# Shaping a nanobody against a ferritin/DPS domain protein

A helical glutamate, engaged by the binder through both a salt bridge and hydrogen bonds, marks this site on a ferritin/DPS domain-containing protein from Methanothermobacter sp. The binder is a 112-residue nanobody, numbered sequentially rather than by an antibody scheme. All structures and binding effects described here are computed, and none is measured.

Target sequence: MAKVAREMVERAGVNVDELLELLVNNAAAELTTYYYYTILRVNLIGLDGETIKEIAETARIEDRNHFEAIVPRIYELGGKLPESMVDFHNCSACPPASLPKEPTDIKTMLTVLVEAERCAVGGVHQHL

Starting nanobody: EVQLVESGGGLVQAGGSLRLSCVASGIDISYKSLAWYRQPPGNERDWVATITYRGTAYADSVKGRFTVSRDNAKNTLYLQMNSLEPEDTATYYCWDFMKRIWGQGTLVTVSS

Backbone model:
């Protein structure tokens, strides 16, 4: 199964090892933003900002769906995720986020998410 | 076979600069996710910096002082270290995330 998918992609003129590097980077970025949007969403439960809650929930679901779509493609091509969550995060090349000390510091949380989202968008555009 | 060979370590005074090199063979670093880690004496290896197609990322302790880069023609990864502090004393290793390969390390000692 992995060898067949790899051979098909190679026949299309794609460097599979290069594609695998991109997919792993993007998977790490998507999981990272999903994690931060999850924290944001749970802190927004006590606030009346319904538009912010909807944006955070939409983005969270998108990041989860992207991560879940990318990982099987990595394994179909004969790749693997890094063994540890620490190494997985460290290979993303997205800036490490310092979450605010207070979970209710929504402005700081949104700043972290915007920076993470800009990193994730850049990687998605280079996916091909 | 894939090999990573670090060099450029040495003794430097606090506030000084040093450039580490990691020469790769058996892989083409132009598209690789690569990192620098360091192991201070008596401690575990700590992540320092990563470079991928998307860009670079740094540990908070080195942000603004260290710069990771690569020269594809020389198949070499670099770590430029400026404003060095005694806490930067460590053996520095380059790391290939996908191949899970370390280099042998190069020792950096920063004296006050």
């Amino acid at each position: 199964m992995a060898k067949v998918a790899r051979e098909m992609v190679e026949r299309a003129g794609v460097n599979v090892d290069e594609l695998l590097e991109l997919l792993v980077n993007n998977a790490a970025a998507e999981l990272t933003t999903y994690y931060y949007y999850t924290i944001l969403r749970v802190n927004l439960i006590g606030l009346d900002g319904e538009t912010i809650k909807e944006i955070a929930e939409t983005a969270r679901i998108e990041d989860r769906n992207h991560f879940e779509a990318i990982v099987p493609r990595i394994y179909e091509l004969g790749g693997k995720l890094p063994e540890s969550m620490v190494d997985f995060h460290n290979c993303s090349a997205c800036p490490p986020a310092s979450l605010p000390k207070e979970p209710t510091d929504i402005k700081t949380m949104l700043t972290v998410l915007v920076e993470a989202e800009r990193c994730a968008v850049g990687g998605v555009h280079q996916h091909l | 076979e894939v090999q990573l060979v670090e060099s450029g370590g040495g003794l430097v005074q606090a506030g000084g600069s040093l450039r580490l090199s990691c020469v790769a063979s058996g892989i083409d670093i132009s598209y690789k996710s690569l990192a620098w880690y360091r192991q201070p004496p008596g401690n575990e290896r700590d992540w320092v910096a990563t470079i991928t197609y998307r860009g670079t990322a740094y540990a908070d302790s080195v942000k603004g002082r260290f710069t990771v880069s690569r020269d594809n023609a020389k198949n070499t990864l670099y770590l430029q270290m400026n404003s060095l502090e005694p806490e930067d004393t460590a053996t520095y290793y380059c790391w290939d995330f996908m191949k899970r390969i370390w280099g042998q390390g190069t020792l950096v000692t920063v004296s006050s």

The glutamate is target E21. The binder's CDR1 and CDR2 loops lie against its helix, while CDR3 and the framework reach a second stretch around target D87, N90 and C91. Every mutation is in the binder, and the starting design is the first lead.

## 1. R100→K

R100, in CDR3, forms a salt bridge with target E83. Our model estimates that R100→K leaves binding about unchanged. Lysine keeps the bridge but brings its charge near target K80, while binder S33 trades a hydrogen bond to target E21 for one to the C91 backbone. Conserving the charge plausibly changes little.

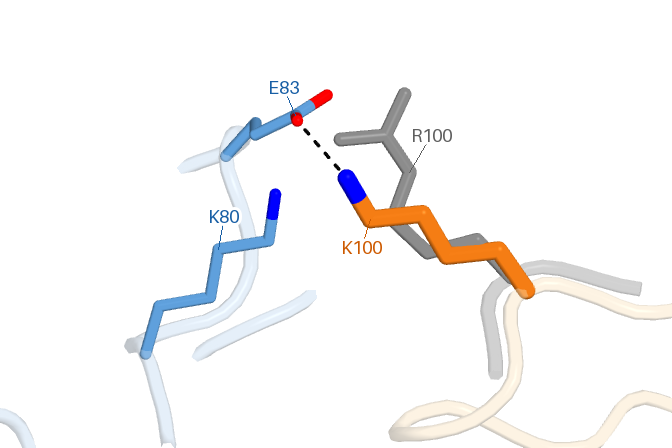
R100→K beside target K80 and E83, with the old side chain gray, the new one orange and target residues blue. Each close-up shows one of several predicted models, with close polar atoms joined by dashes; a bond that most other predictions lack is treated as absent in the text.

## 2. R100→H

Histidine replaces the same E83-bridging arginine with a shorter, mostly neutral ring. Modelled in complex with the target, the R100→H variant is seemingly no different as a binder. The ring rests against target K80 and E83 without a salt bridge, suggesting that the bridge contributes little.

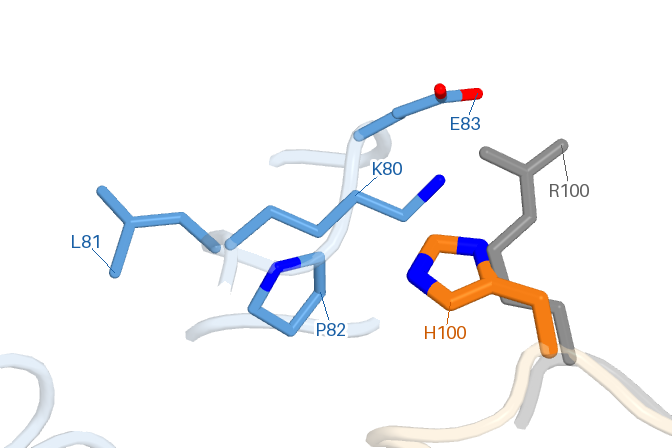
R100→H with target K80, L81, P82 and E83.

## 3. A57→G

The methyl group of A57, in CDR2, sits against target A93. With A57→G in place, the binder is predicted to match the current lead. Glycine only grazes A93, so this small nonpolar contact appears dispensable.

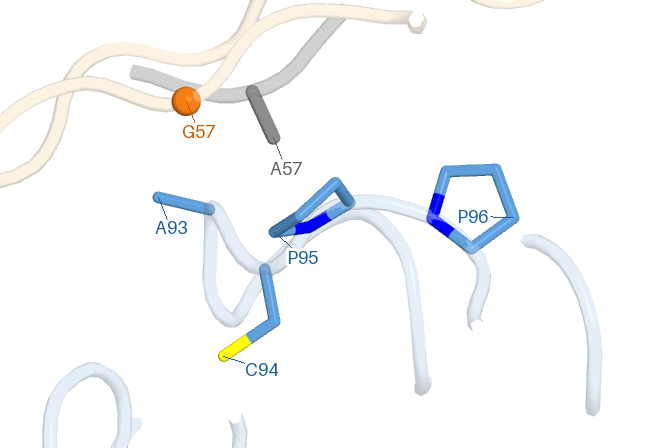
A57→G beside the target loop from A93 to P96.

## 4. Y31→G, S33→Q, R54→H, F97→Y

In CDR1, Y31 covers target D17, E18 and E21, and S33 hydrogen-bonds to target E21 and N25. R54, in CDR2, bonds to target N26 and the C119 backbone, while F97, in CDR3, lies against target D87, N90 and C91. For predicted binding, these four mutations are strongly detrimental. No reliable complex emerges. Removing the ring at 31 or crowding position 33 could be responsible, but the effects cannot be separated.

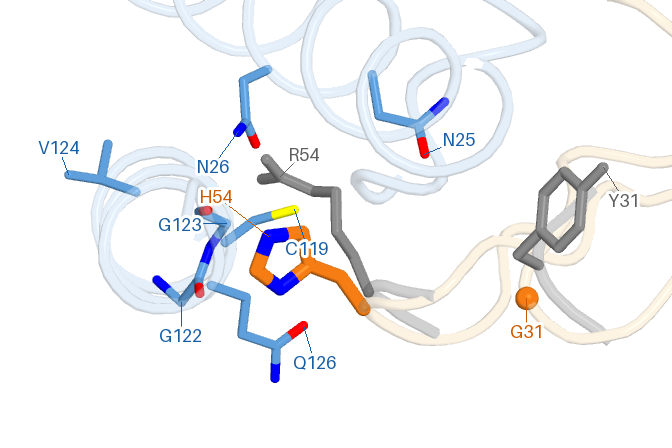
R54→H and Y31→G, laid onto the earlier design's pose, with target residues including N25, N26 and C119.

## 5. R100→Q

Glutamine offers a polar but uncharged replacement for the arginine paired with target E83. With R100→Q, the binder likely ranks alongside the current lead. The new side chain only brushes target K80 through E83, and binder T50 loses contact with target C91. Position 100 thus seems to need neither charge nor close packing.

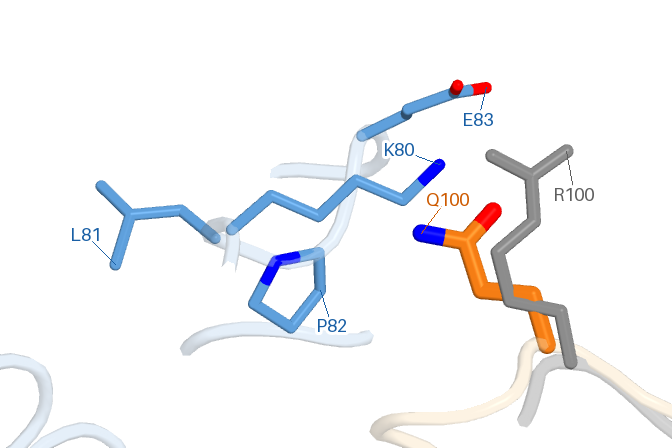
R100→Q with target K80, L81, P82 and E83.

## 6. G55→D

G55, in CDR2, makes only glancing contact with target A93. Our model estimates that G55→D does not appreciably change binding. Aspartate hydrogen-bonds to target Q126, binder T52 meets target S92, and binder S33 swaps a bond to target E21 for one to the C91 backbone. The added bond may merely replace one that water would supply.

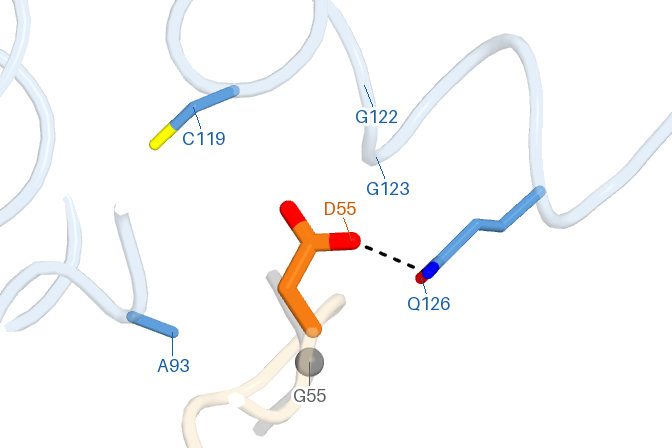
G55→D near target A93, G123 and Q126.

## 7. R54→H

R54 lies along target N25 and G123 and hydrogen-bonds to N26 and the C119 backbone. The modelled R54→H variant is seemingly as good a binder as the current lead. Histidine gives up those bonds but rests on target G123 and bonds to its backbone, which may compensate. This mutation alone is therefore unlikely to explain candidate 4.

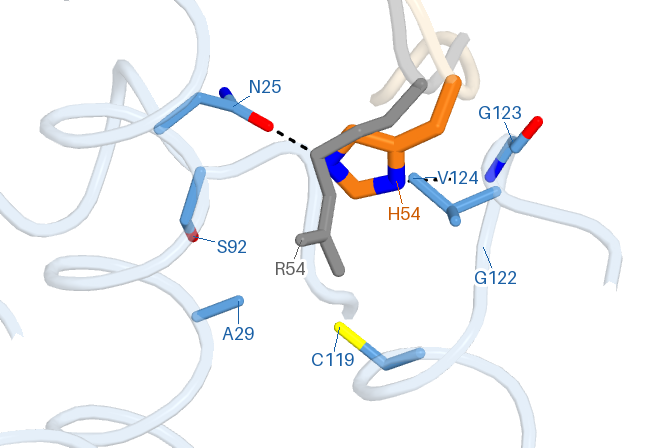
R54→H with target residues including N25, C119 and G123.

## 8. Y31→D, T50→H, G55→T, R100→K

Y31 covers the target's acidic patch, and T50, in CDR2, fits against target N90 and C91, bonding to the N90 backbone. G55 skims target A93, and R100 pairs with target E83. With all four mutations in place, the binder is predicted to fall far short of the current lead, and its placement becomes uncertain. R100→K is neutral alone. Aspartate facing acids and a bulky ring at 50 are plausible but unisolated causes.

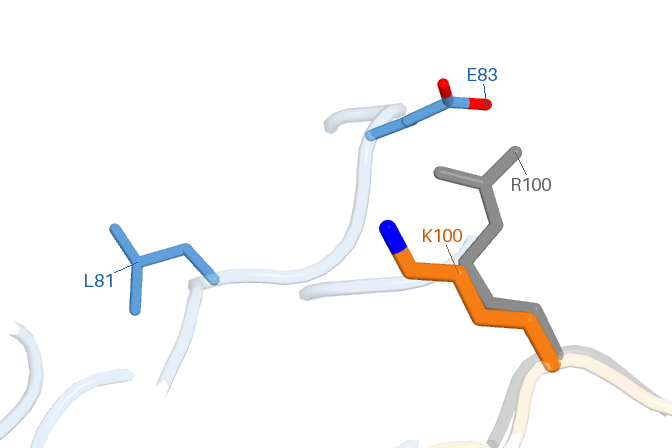
R100→K, laid onto the earlier design's pose, near target L81 and E83.

## 9. T50→Q, R54→F, Y58→F, R100→Q

T50 and R54 hydrogen-bond to the target's N90 backbone and N26 respectively, Y58 in CDR2 grazes target P96, and R100 bridges to target E83. As far as predicted binding goes, the combination is very harmful. The model finds no dependable arrangement. Since R100→Q is tolerated alone, suspicion falls on CDR2, where position 50 is again enlarged and position 54 loses its polar groups.

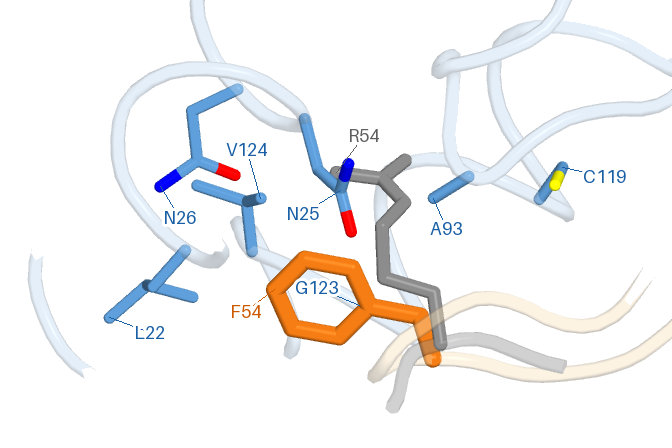
R54→F with target residues including N25, N26 and G123.

## 10. Y53→N, R54→Y, A57→T, M98→Y

Y53, in CDR2, hydrogen-bonds to target E18 and leans on L22, next to R54 and its bond to target N26. A57 meets target A93, and M98, in CDR3, lies across target E21 and V24. With these mutations, the binder likely ranks far below the current lead. The complex is too uncertain to interpret, although rigid rings may fit poorly where flexible arginine and methionine lay.

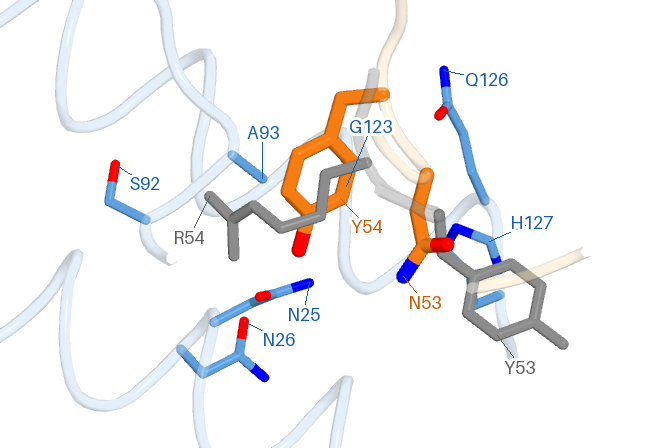
R54→Y and Y53→N near target N25, N26 and G123.

## 11. Y53→L, R54→L, G55→Q, A57→I

These CDR2 mutations replace the residues bonding to target E18 and N26, along with the two small residues beside target A93. Our model estimates that together they diminish binding. It cannot place the binder with confidence. Leucine side chains form no hydrogen bonds, which may matter on this polar surface, but no single mutation can be blamed.

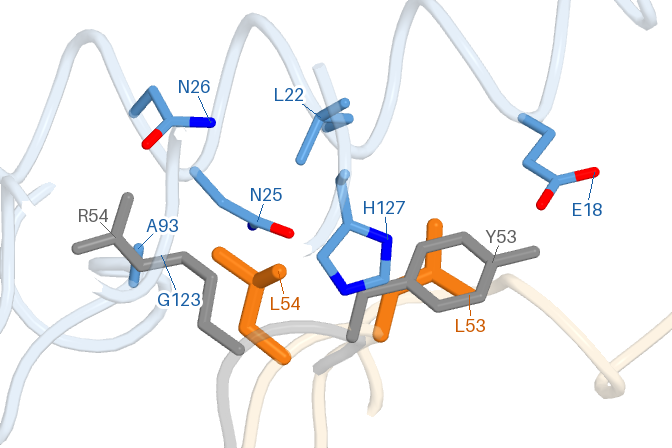
R54→L and Y53→L near target E18, L22, N25 and N26.

## 12. F97→R

The ring of F97 lies against target D87, N90 and C91. Modelled with the target, the F97→R variant is seemingly a much weaker binder. Although arginine could in principle pair with D87, no convincing complex forms. The position probably needs nonpolar packing, and confining a charged group there may cost more than a salt bridge could repay.

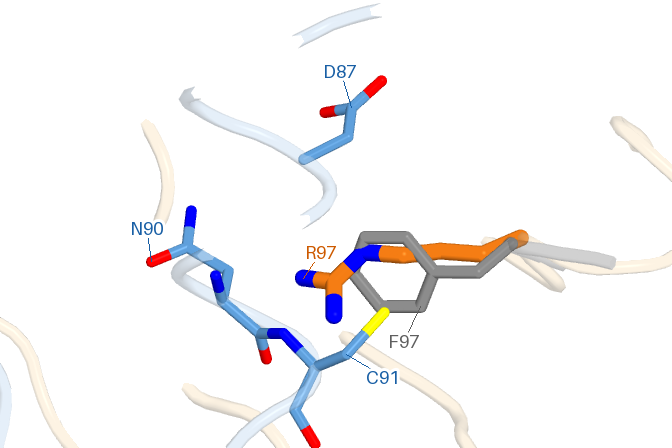
F97→R with target D87, N90 and C91.

## 13. Y53→Q

Y53 rests against target E18 and L22 and hydrogen-bonds to E18. With Y53→Q in place, the binder is predicted to outperform the current lead by a wide margin. Glutamine keeps the L22 contact and bonds to the E18 backbone instead, while binder T50 loses contact with target C91. A slender, flexible amide may fit against the helix better than a ring, though the contacts hardly explain so large a gain. This candidate becomes the current lead.

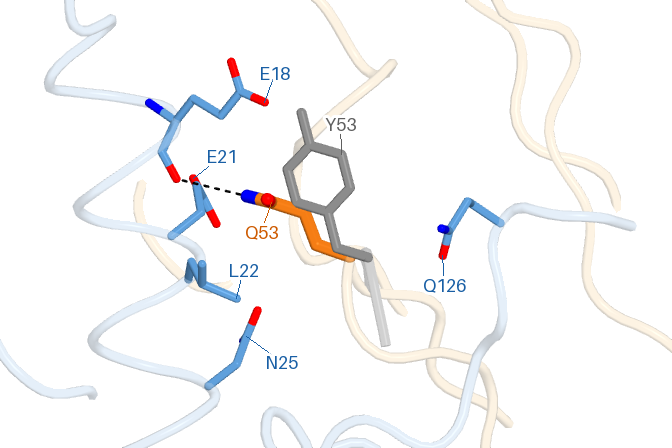
Y53→Q with target residues including E18, L22 and N25.

## 14. Y31→H

Y31 spans target D17, E18 and E21. For predicted binding, Y31→H is detrimental. Histidine retains contact only with E18, and binder Q53 slips off target L22. The smaller, more polar ring apparently covers this helical face less well.

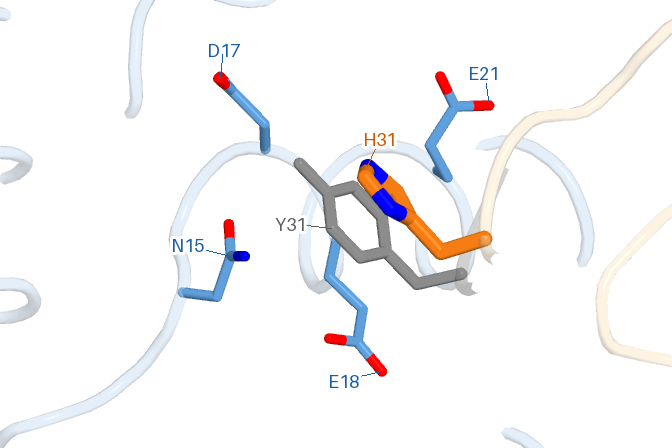
Y31→H with target N15, D17, E18 and E21.

## 15. Q53→V

Q53 bonds to the target's E18 backbone and touches L22. With Q53→V, the binder likely ranks below the current lead. Valine makes no lasting contact with the target, and binder R54 loses its packing against target N25. A short, branched side chain presumably lacks both the reach and the hydrogen-bond donor that glutamine supplies.

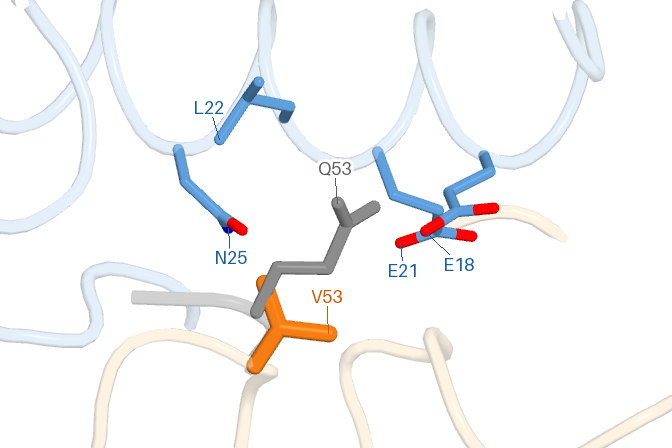
Q53→V with target E18, E21, L22 and N25.

## 16. Y31→R, T52→Y, Q53→F, A57→F

In the current lead, Y31 covers the target's acidic patch, T52 in CDR2 meets target N25 and C91, Q53 bonds to the target's E18 backbone, and A57 touches target A93 and C94. Our model estimates that these mutations sharply diminish binding. No well-defined complex results. Three new aromatic rings may overcrowd CDR2, although the change at 31 could also contribute.

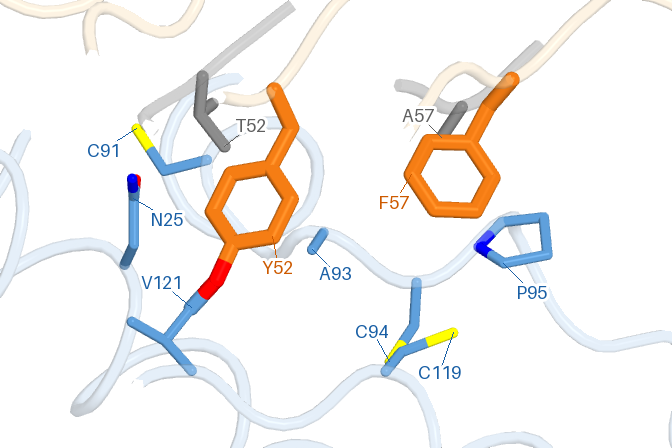
T52→Y and A57→F near target N25, C91, A93 and C94.

## 17. K32→Q, R54→S, M98→V, R100→M

K32, in CDR1, and R100 form salt bridges with target E21 and E83 respectively. R54 bonds to target N26 and the backbone of C119 and A120, and M98 lies over target E21 and V24. The modelled variant is seemingly a far weaker binder, and it docks differently. S54 bonds to the target's N25 and N26 backbone, but Q32, V98 and M100 move toward target H66, A69 and R73. Losing the grip on E21 while removing three positive charges may unseat the binder from this acidic site.

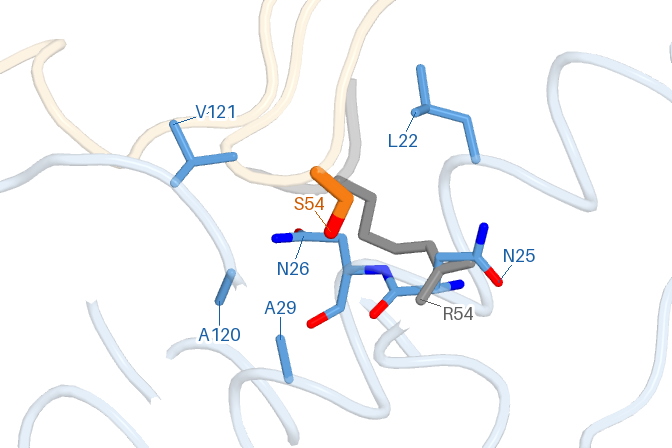
R54→S, with the old binder laid onto the new pose, near target N25, N26 and A120.

## 18. Y31→F, S33→T, T52→S, F97→L

Y31 covers target D17, E18 and E21, and S33 bonds to target E21 and N25. T52 meets target N25 and C91, while F97 lies against target D87, N90 and C91. With these conservative mutations in place, the binder is predicted to outperform the current lead substantially, and all four are carried forward.

F31 covers the same patch without a hydroxyl. T33 keeps serine's hydrogen bonds and adds contact with target C91, S52 bonds to the C91 backbone, and L97 retains contact with target D87. Elsewhere, binder W47 reaches target V86, the Q53 backbone bonds to target N25, and R54 meets target A29. Binder Y37 and T50 lose their bonds to target N90, and A57 leaves target A93. Small changes in volume may let the surfaces settle together, but no mutation can be credited individually.

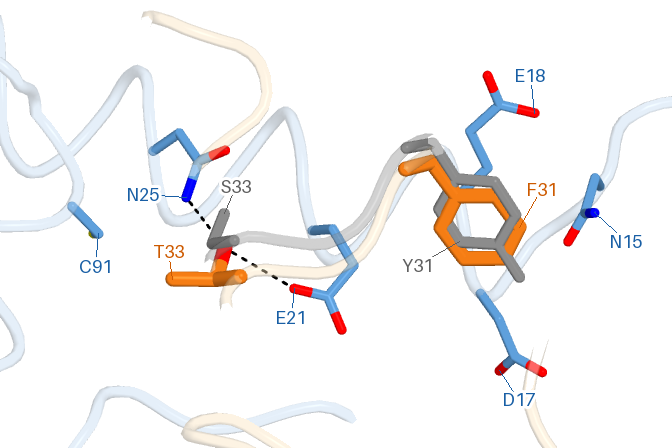
Y31→F and S33→T with target residues including D17, E18, E21, N25 and C91.

## What the target asks of a binder

Candidate 18 is the best design overall, combining Y31→F, S33→T, T52→S, Y53→Q and F97→L. Its modelled interface is confident, and its predicted binding far exceeds that of the starting nanobody.

Final sequence: EVQLVESGGGLVQAGGSLRLSCVASGIDISFKTLAWYRQPPGNERDWVATISQRGTAYADSVKGRFTVSRDNAKNTLYLQMNSLEPEDTATYYCWDLMKRIWGQGTLVTVSS

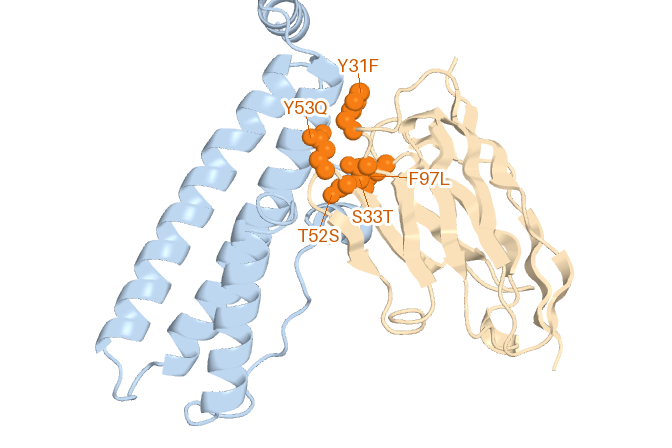
The final complex, with the target pale blue, the binder pale orange and side chains that differ from the start as orange spheres.

The predictions favor a binder that surrounds target E21, with a six-membered aromatic ring at 31, lysine at 32, a small hydroxyl side chain at 33 and methionine at 98. The clearest single gain comes from glutamine at 53, which reaches the target's E18 backbone and L22. Around target D87, N90 and C91, the favored designs keep small hydroxyl residues at 50 and 52 and a nonpolar leucine or phenylalanine at 97, supported by framework Y37 and W47. The preferences at 32, 33, 50, 52 and 98 rest only on combined mutations.

Positions 54, 55, 57 and 100 each tolerate the single mutations tried, so their polar bonds and small contacts appear negotiable. The predictions argue against arginine at 97, histidine at 31 and valine at 53. More tentatively, they also disfavor loading CDR2 with bulky hydrophobic residues or stripping away several positive charges at once.